Scientist: What is the target?

Colleague: It is the sulfurtransferase DsrE from Pseudomonadota, possibly a single domain of it. The site is a largely hydrophobic surface where a helix meets neighbouring strands, and the binder is a nanobody.

Scientist: Here is the target sequence: MSLCFAILVTGQPYSDQSSQTALDFCKAIIERHHTIYRVFFFNDGVHCANRLITPPQDETSISKQWLTLQGSHNLDMVVCVSSALRRGIIDQKEAERYNLDSHNMSQGFSIGGLGQWVDACINADRIIRFGS

And here is the starting nanobody: QVQLQESGGGLVQAGGSLRLSCAASGSDIRNYLVGWYRQAPGKQREFVAISWLGVIEYAGSVKGRFTISRDNAKNTVYLQMNSLEPEDTAVYYCNVIDPDNLYWGQGTQVTVSA

Co-folded model of the target and the binder:
Amino acid sequence: MSLCFAILVTGQPYSDQSSQTALDFCKAIIERHHTIYRVFFFNDGVHCANRLITPPQDETSISKQWLTLQGSHNLDMVVCVSSALRRGIIDQKEAERYNLDSHNMSQGFSIGGLGQWVDACINADRIIRFGS
Amino acid sequence: QVQLQESGGGLVQAGGSLRLSCAASGSDIRNYLVGWYRQAPGKQREFVAISWLGVIEYAGSVKGRFTISRDNAKNTVYLQMNSLEPEDTAVYYCNVIDPDNLYWGQGTQVTVSA
């Protein structure tokens, strides 16, 4: 039976295992022929979209892992606008709007609001949260 | 299991105010996403307001006129609706999303007369 999932990521990458667990879970359910309606990054989870975080050489970048998964399976990956702006996670559009000279959000992620999380919850068969 | 009961709807003249309440039972909802949606006859249900962990968002059509709030001691969510317009006429629903489930109330009718 194929199920559709709404995935919430709230944990800060590199500070605990929740974002890596979310990645592993997403890979596993896709391998089992399930679908992902949306992955929503909220609070500290928005740091997953920061392409500038450079982990030690024997760790793989969390943002690059999400991008690989997005590219392979066309995931809808949405970052909460309020959470992101408050934490300095900025895409090109928001950098221009706020007159900033740089931006750091990986291009496979998009900015959105809580309404897009609720939309995913309404349309998915399962809601799964990773993080506190 | 969360049960939700809306109240406070009714008939009001344009320019008036109403306060909707959504009382929750079965679980403490202070850390859950809560929201208000509305559905006018023949239209799709639309987003009105959402509150979660210090983040609050409003639909553009109600921003500045409507305010979502909580009273955690009463396990209740409110929607204060000011400067009501006939276009605000709809059934208003509250919802709550816990980590695993989405819950809806039964709805309360708001009718705004010219």
């Amino acid at each position: 039976m194929s199920l559709c999932f709404a995935i919430l990521v709230t944990g800060q990458p590199y500070s605990d295992q929740s974002s890596q667990t979310a990645l592993d879970f997403c890979k596993a359910i896709i391998e089992r022929h399930h679908t992902i309606y949306r992955v929503f990054f909220f609070n500290d989870g928005v740091h997953c979209a920061n392409r500038l975080i450079t982990p030690p050489q024997d760790e793989t970048s969390i943002s690059k892992q999400w991008l690989t998964l997005q590219g392979s399976h066309n995931l809808d990956m949405v970052v909460c606008v309020s959470s992101a702006l408050r934490r300095g996670i900025i895409d090109q559009k928001e950098a221009e709007r706020y007159n900033l000279d740089s931006h750091n959000m990986s291009q496979g992620f998009s900015i959105g609001g809580l309404g897009q999380w609720v939309d995913a919850c309404i349309n998915a068969d399962r809601i799964i949260r990773f993080g506190s | 299991q969360v049960q939700l009961q809306e109240s406070g709807g009714g008939l009001v003249q344009a320019g008036g105010s109403l306060r909707l309440s959504c009382a929750a039972s079965g679980s403490d909802i202070r850390n859950y996403l809560v929201g208000w949606y509305r559905q006018a006859p023949g239209k799709q249900r639309e987003f009105v307001a959402i509150s979660w962990l210090g983040v609050i968002e409003y639909a553009g059509s109600v921003k500045g006129r409507f305010t979502i709030s909580r009273d955690n001691a009463k396990n209740t969510v409110y929607l204060q609706m000011n400067s009501l317009e006939p276009e605000d006429t709809a059934v208003y629903y509250c919802n709550v999303i816990d980590p695993d489930n989405l819950y809806w109330g039964q709805g309360t009718q708001v009718t705004v007369s010219a």

How do they fit together?

Colleague: The structures and binding effects we discuss are all computed, not measured. Numbering is sequential along each chain, with no antibody scheme. The nanobody's CDR2 covers target L8, F42, S82, G113, L114 and W117. Binder L33 in CDR1 and framework Y37 meet target V118, while CDR3 and framework W104 extend over target V118, C121, I122 and R129. Each variant is compared with the reference, meaning the best design so far.

Scientist: What does D100T do, in CDR3?

Colleague: It is predicted to strengthen binding greatly, and it becomes the reference. Aspartate and threonine both only graze target I127, and binder P99 actually loses its packing against target R129. Removing a charge beside a hydrophobic surface might help, but the contacts don't explain the gain.

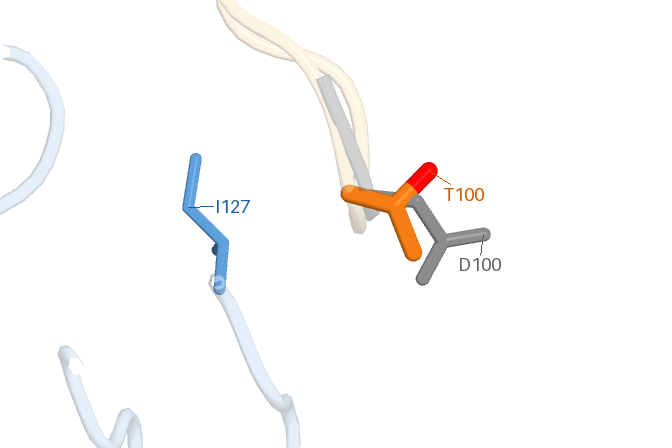
D100T near target I127, with the old side chain in gray, the new one in orange and target residues in blue. Throughout, dashed lines are the polar contacts of just the one model drawn; the description keeps to bonds found in a majority of the models.

Scientist: And I50L/E57Q/I97D/T100I, across CDR2 and CDR3?

Colleague: That is predicted to weaken binding sharply, and the nanobody can no longer be placed reliably. In the reference, binder I50 rests on target L114, E57 hydrogen-bonds to the L114 backbone, and I97 lies against target V118 and C121. Aspartate would be costly to bury in that last spot, but any of the four mutations could contribute. The reference stands.

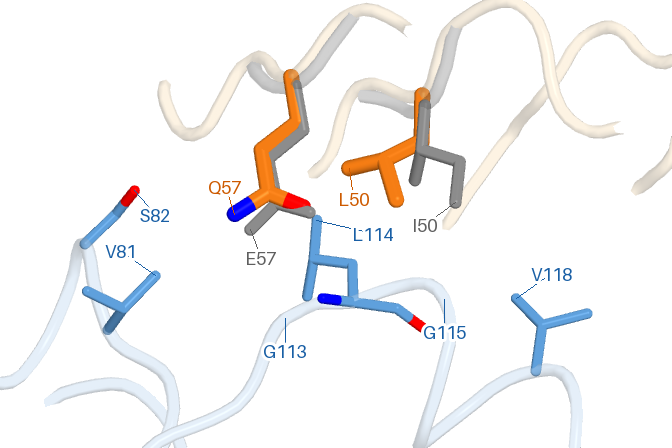
E57Q and I50L overlaid on the reference pose, near target S82, G113, L114 and V118.

Scientist: What about P99R, in CDR3?

Colleague: Predicted binding is essentially unchanged, so proline stays. It only brushes target I127 and R129, whereas arginine packs against R129 and brings two positive charges close together. The added contact and the repulsion may roughly cancel.

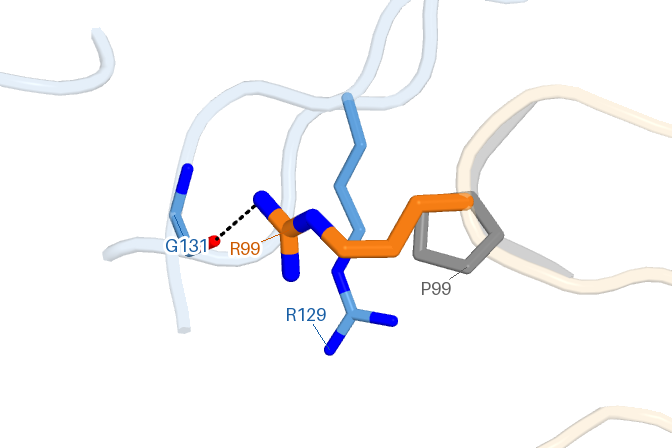
P99R beside target R129 and G131.

Scientist: How does V34A fare, in CDR1?

Colleague: This mutation is predicted to strengthen binding and joins D100T in the reference. Neither valine nor alanine makes lasting contact with the target, but binder P99 regains its packing on target R129. The effect is presumably indirect, with the smaller side chain perhaps letting the loops settle differently.

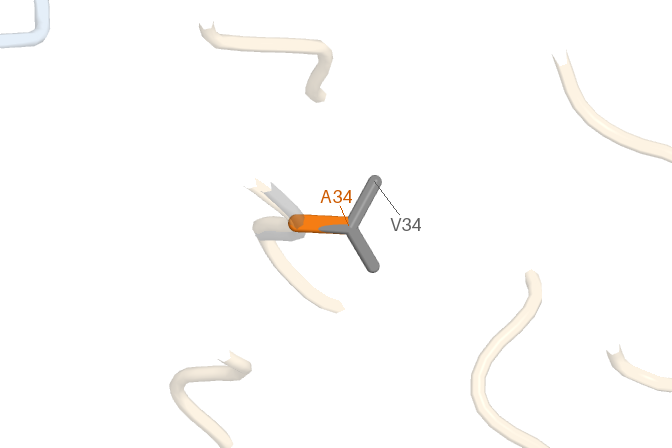
V34A, with no target residue close enough to be drawn.

Scientist: What happens with T100L?

Colleague: Leucine is predicted to weaken binding, so threonine remains. Both just skim target I127, so the extra hydrophobic bulk earns no closer packing. The contacts offer no clear reason for the loss.

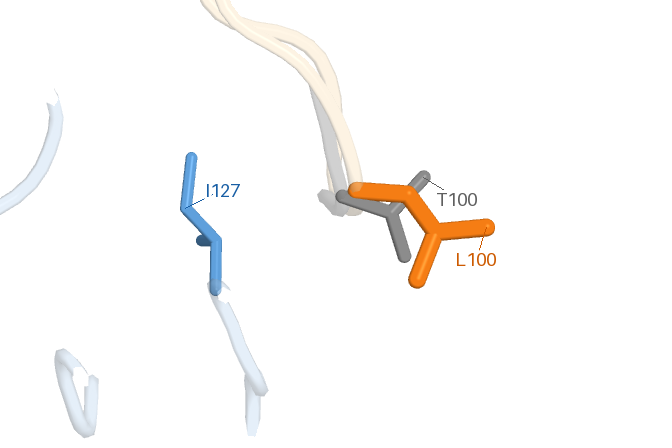
T100L next to target I127.

Scientist: And L53M/T100W, one mutation in CDR2 and one in CDR3?

Colleague: The pair leaves predicted binding about where it is, and neither is kept. Methionine lies against target F42 as leucine does, a like-for-like hydrophobic exchange. Tryptophan, for all its size, still only grazes target I127. Opposing effects could be hidden in the pair, but it argues against a simple rule that position 100 must be small.

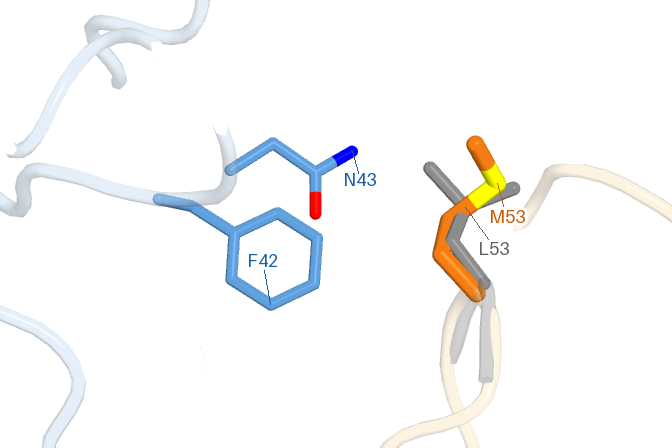
L53M near target F42 and N43.

Scientist: What does L33D do, in CDR1?

Colleague: It is predicted to weaken binding severely, leaving no dependable pose, so L33 stays. That leucine sits against target V118 on the helix. Aspartate is shorter and charged, and would probably have to shed water beside a valine that offers no polar partner in return. As a lone mutation, it is good evidence that this position favors a nonpolar side chain.

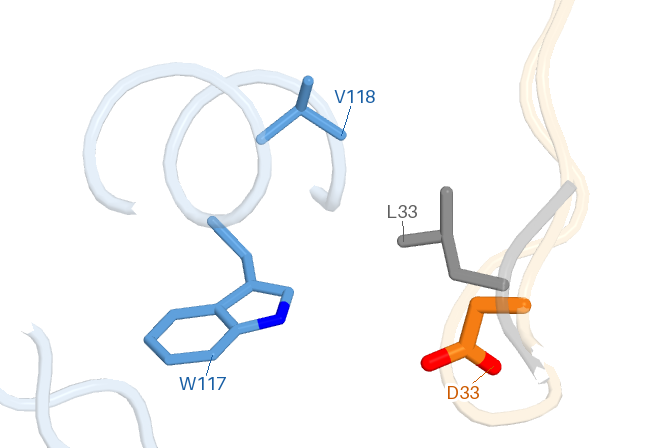
L33D overlaid on the reference pose, beside target W117 and V118.

Scientist: How about W52I/I97Y, in CDR2 and CDR3?

Colleague: Together they are predicted to weaken binding greatly, with no convincing pose, and both are dropped. Binder W52 spans target L8, F42, L114 and W117, a patch that isoleucine would probably cover less well. Tyrosine may also crowd the space that I97 occupies against target V118 and C121. The two effects can't be separated.

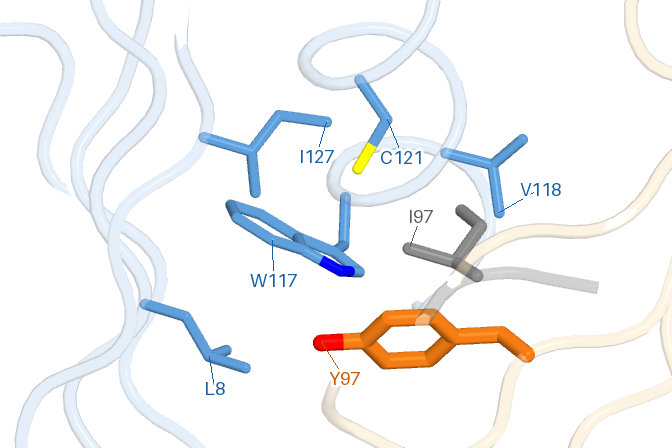
I97Y near target W117, V118, C121 and I127.

Scientist: And L53I/V55S/I97L/L102R, in the same two loops?

Colleague: A steep loss in predicted binding, and the pose is uncertain, so the reference holds. All four original residues make hydrophobic contacts: L53 with target F42, V55 with F42 and L114, I97 with V118 and C121, and L102 with C121 and I122. Serine offers less nonpolar surface, and arginine brings a charge to the helix. Either could hurt, though neither is isolated.

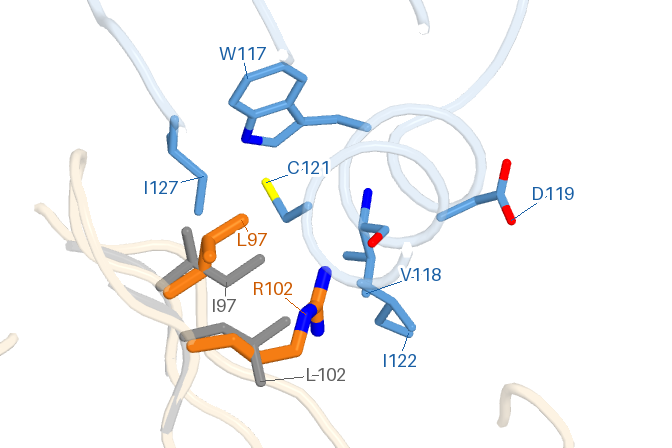
L102R and I97L overlaid on the reference pose, near target V118, D119, C121 and I122.

Scientist: What comes of I50L/V55G/N101W/L102V?

Colleague: This variant is also predicted to weaken binding heavily and is set aside without a trustworthy pose. Glycine removes the side chain that meets target F42, S82 and L114, and valine shortens the reach toward target C121 and I122. Leucine reshapes the contact with L114, while tryptophan adds bulk where binder N101 only skims target I127. Lost packing is a plausible cause, but no single mutation can be blamed.

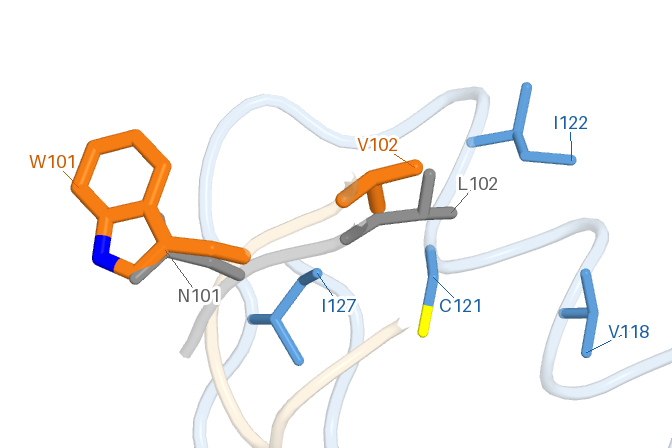
L102V and N101W near target V118, C121, I122 and I127.

Scientist: What about L33P/I50L/L53F/I97L, spread over all three CDRs?

Colleague: Binding is predicted to weaken drastically, with no reliable placement on the target, and nothing carries forward. The original residues cover target V118, L114, F42 and C121. Every replacement is nonpolar, so hydrophobicity alone seems insufficient. Proline may distort the backbone, or the altered branching and bulk may fit poorly.

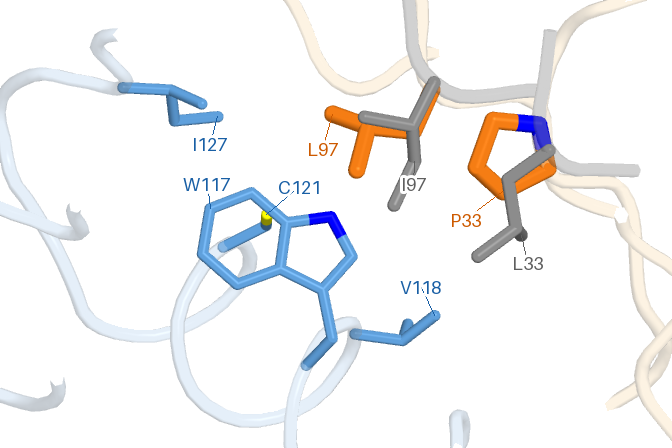
I97L and L33P near target W117, V118 and C121.

Scientist: How does P99Q fare?

Colleague: It is predicted to weaken binding substantially, so we keep the reference. Proline now packs against target R129, whereas glutamine only brushes R129 and I127. Losing that contact may matter, as may losing proline's rigidity with nothing to compensate, though so modest a contact change hardly accounts for the size of the drop.

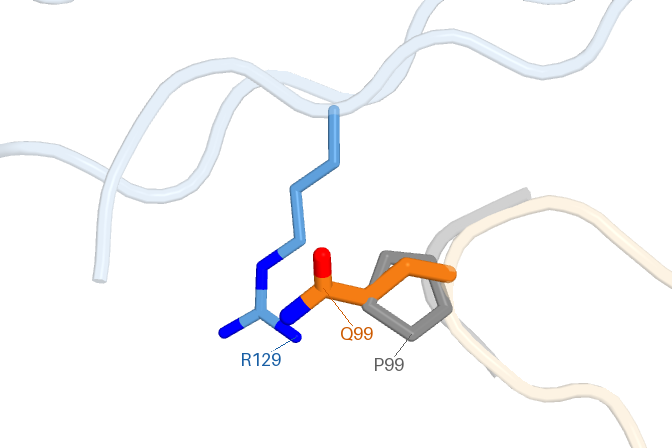
P99Q beside target R129.

Scientist: And W52F/P99R?

Colleague: The pair is predicted to strengthen binding, and both enter the reference. Phenylalanine keeps the contacts with target L8, F42 and L114, and trades W117 for R129, while binder V55 loses target S82. Arginine packs against R129 and now hydrogen-bonds to the backbone of target R129 and G131, which may outweigh the nearby like charge. P99R alone is neutral in the earlier design, but that design lacks V34A as well, so W52F can't take the credit by itself.

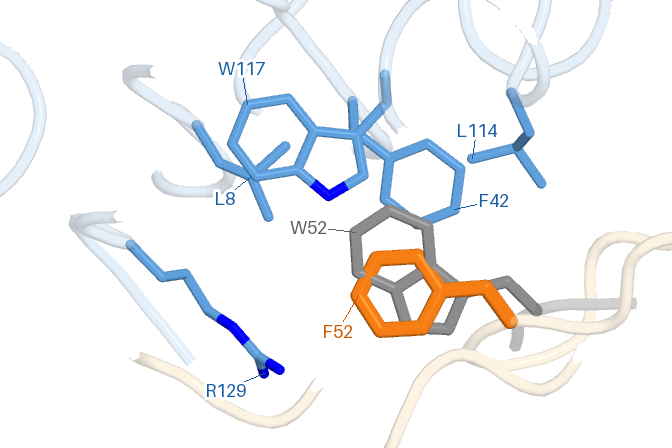
W52F among target L8, F42, L114, W117 and R129.

Scientist: What does E57L do, in CDR2?

Colleague: This single mutation is predicted to weaken binding dramatically, and no credible pose remains. Glutamate, which we keep, lies against target G113 and L114 and hydrogen-bonds to the L114 backbone. Leucine's side chain cannot form that bond, so the result suggests a polar anchor matters at this edge of the hydrophobic patch.

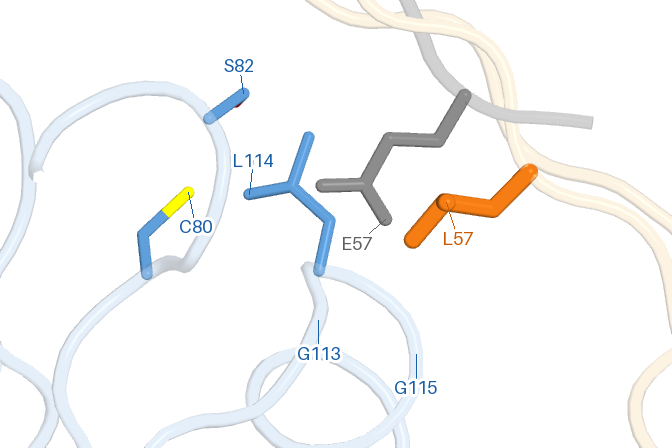
E57L near target S82, G113, L114 and G115.

Scientist: How about L53D/V55T/I97V/D98T, in CDR2 and CDR3?

Colleague: The set is predicted to strengthen binding, and all four join the reference. D53 still packs against target F42 and adds a hydrogen bond to target N43. T55, shaped much like valine, preserves the contacts with F42 and L114. The shorter V97 keeps target C121 but lets go of V118, and T98 grazes target I127 where aspartate has no steady contact. Binder F52 also loses target R129. The new hydrogen bond is an appealing explanation, but the gain belongs to the group.

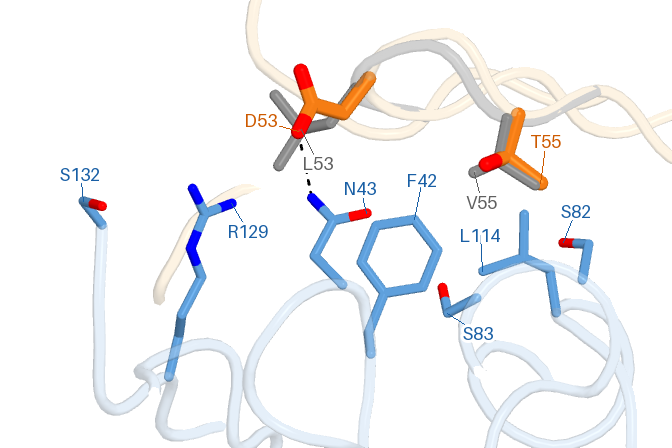
V55T and L53D near target F42, N43, S82 and L114.

Scientist: And E57W?

Colleague: Tryptophan is predicted to weaken binding, so glutamate stays. The ring keeps the contacts with target G113 and L114 and adds V81, but the hydrogen bond to the L114 backbone disappears. As with leucine, nonpolar surface seems unable to replace that bond.

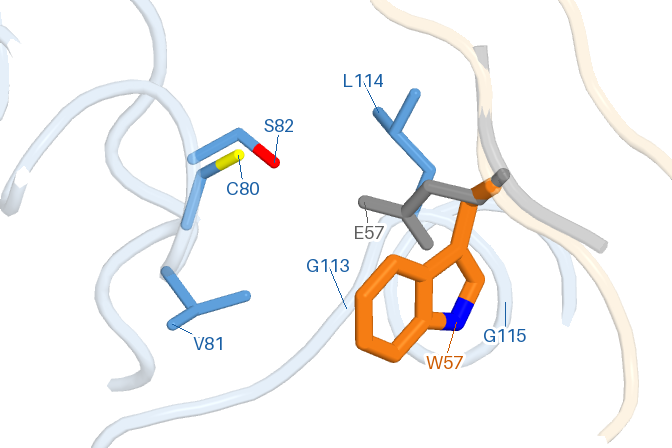
E57W near target V81, G113 and L114.

Scientist: Which design comes out best overall?

Colleague: The one carrying V34A/W52F/L53D/V55T/I97V/D98T/P99R/D100T. It is predicted to bind far more strongly than the start, and its modelled interface is a confident one.

Its sequence is: QVQLQESGGGLVQAGGSLRLSCAASGSDIRNYLAGWYRQAPGKQREFVAISFDGTIEYAGSVKGRFTISRDNAKNTVYLQMNSLEPEDTAVYYCNVVTRTNLYWGQGTQVTVSA

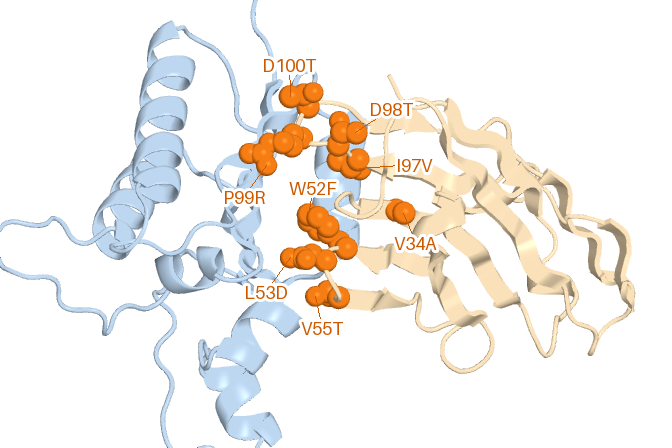
The whole final complex, with the target in pale blue, the binder in pale orange and side chains that differ from the start as orange spheres.

Scientist: So what does this target want from a binder?

Colleague: The predictions favor a well-fitted hydrophobic centre. An aromatic residue at binder position 52 covers target L8, F42 and L114. Binder L33, Y37 and I50 meet target V118, with I50 also on L114, while V97, L102 and W104 cover target C121 and I122. A compact, branched side chain at 55, valine or threonine, fits against F42 and L114.

Around that centre, they favor polar residues with specific partners. Binder E57 bonds to the target L114 backbone and has the clearest support. D53 reaches target N43, and R99 reaches the backbone of target R129 and G131, though both gain only alongside other mutations. Alanine at 34 and threonine at 100 help with little or no direct contact.

The predictions argue against aspartate at 33, nonpolar replacements at 57, glutamine at 99, and aspartate or leucine at 100. Changing several packing residues at once usually loses the modelled pose, and the combination that improves on the reference retains most of its packing while adding a hydrogen bond.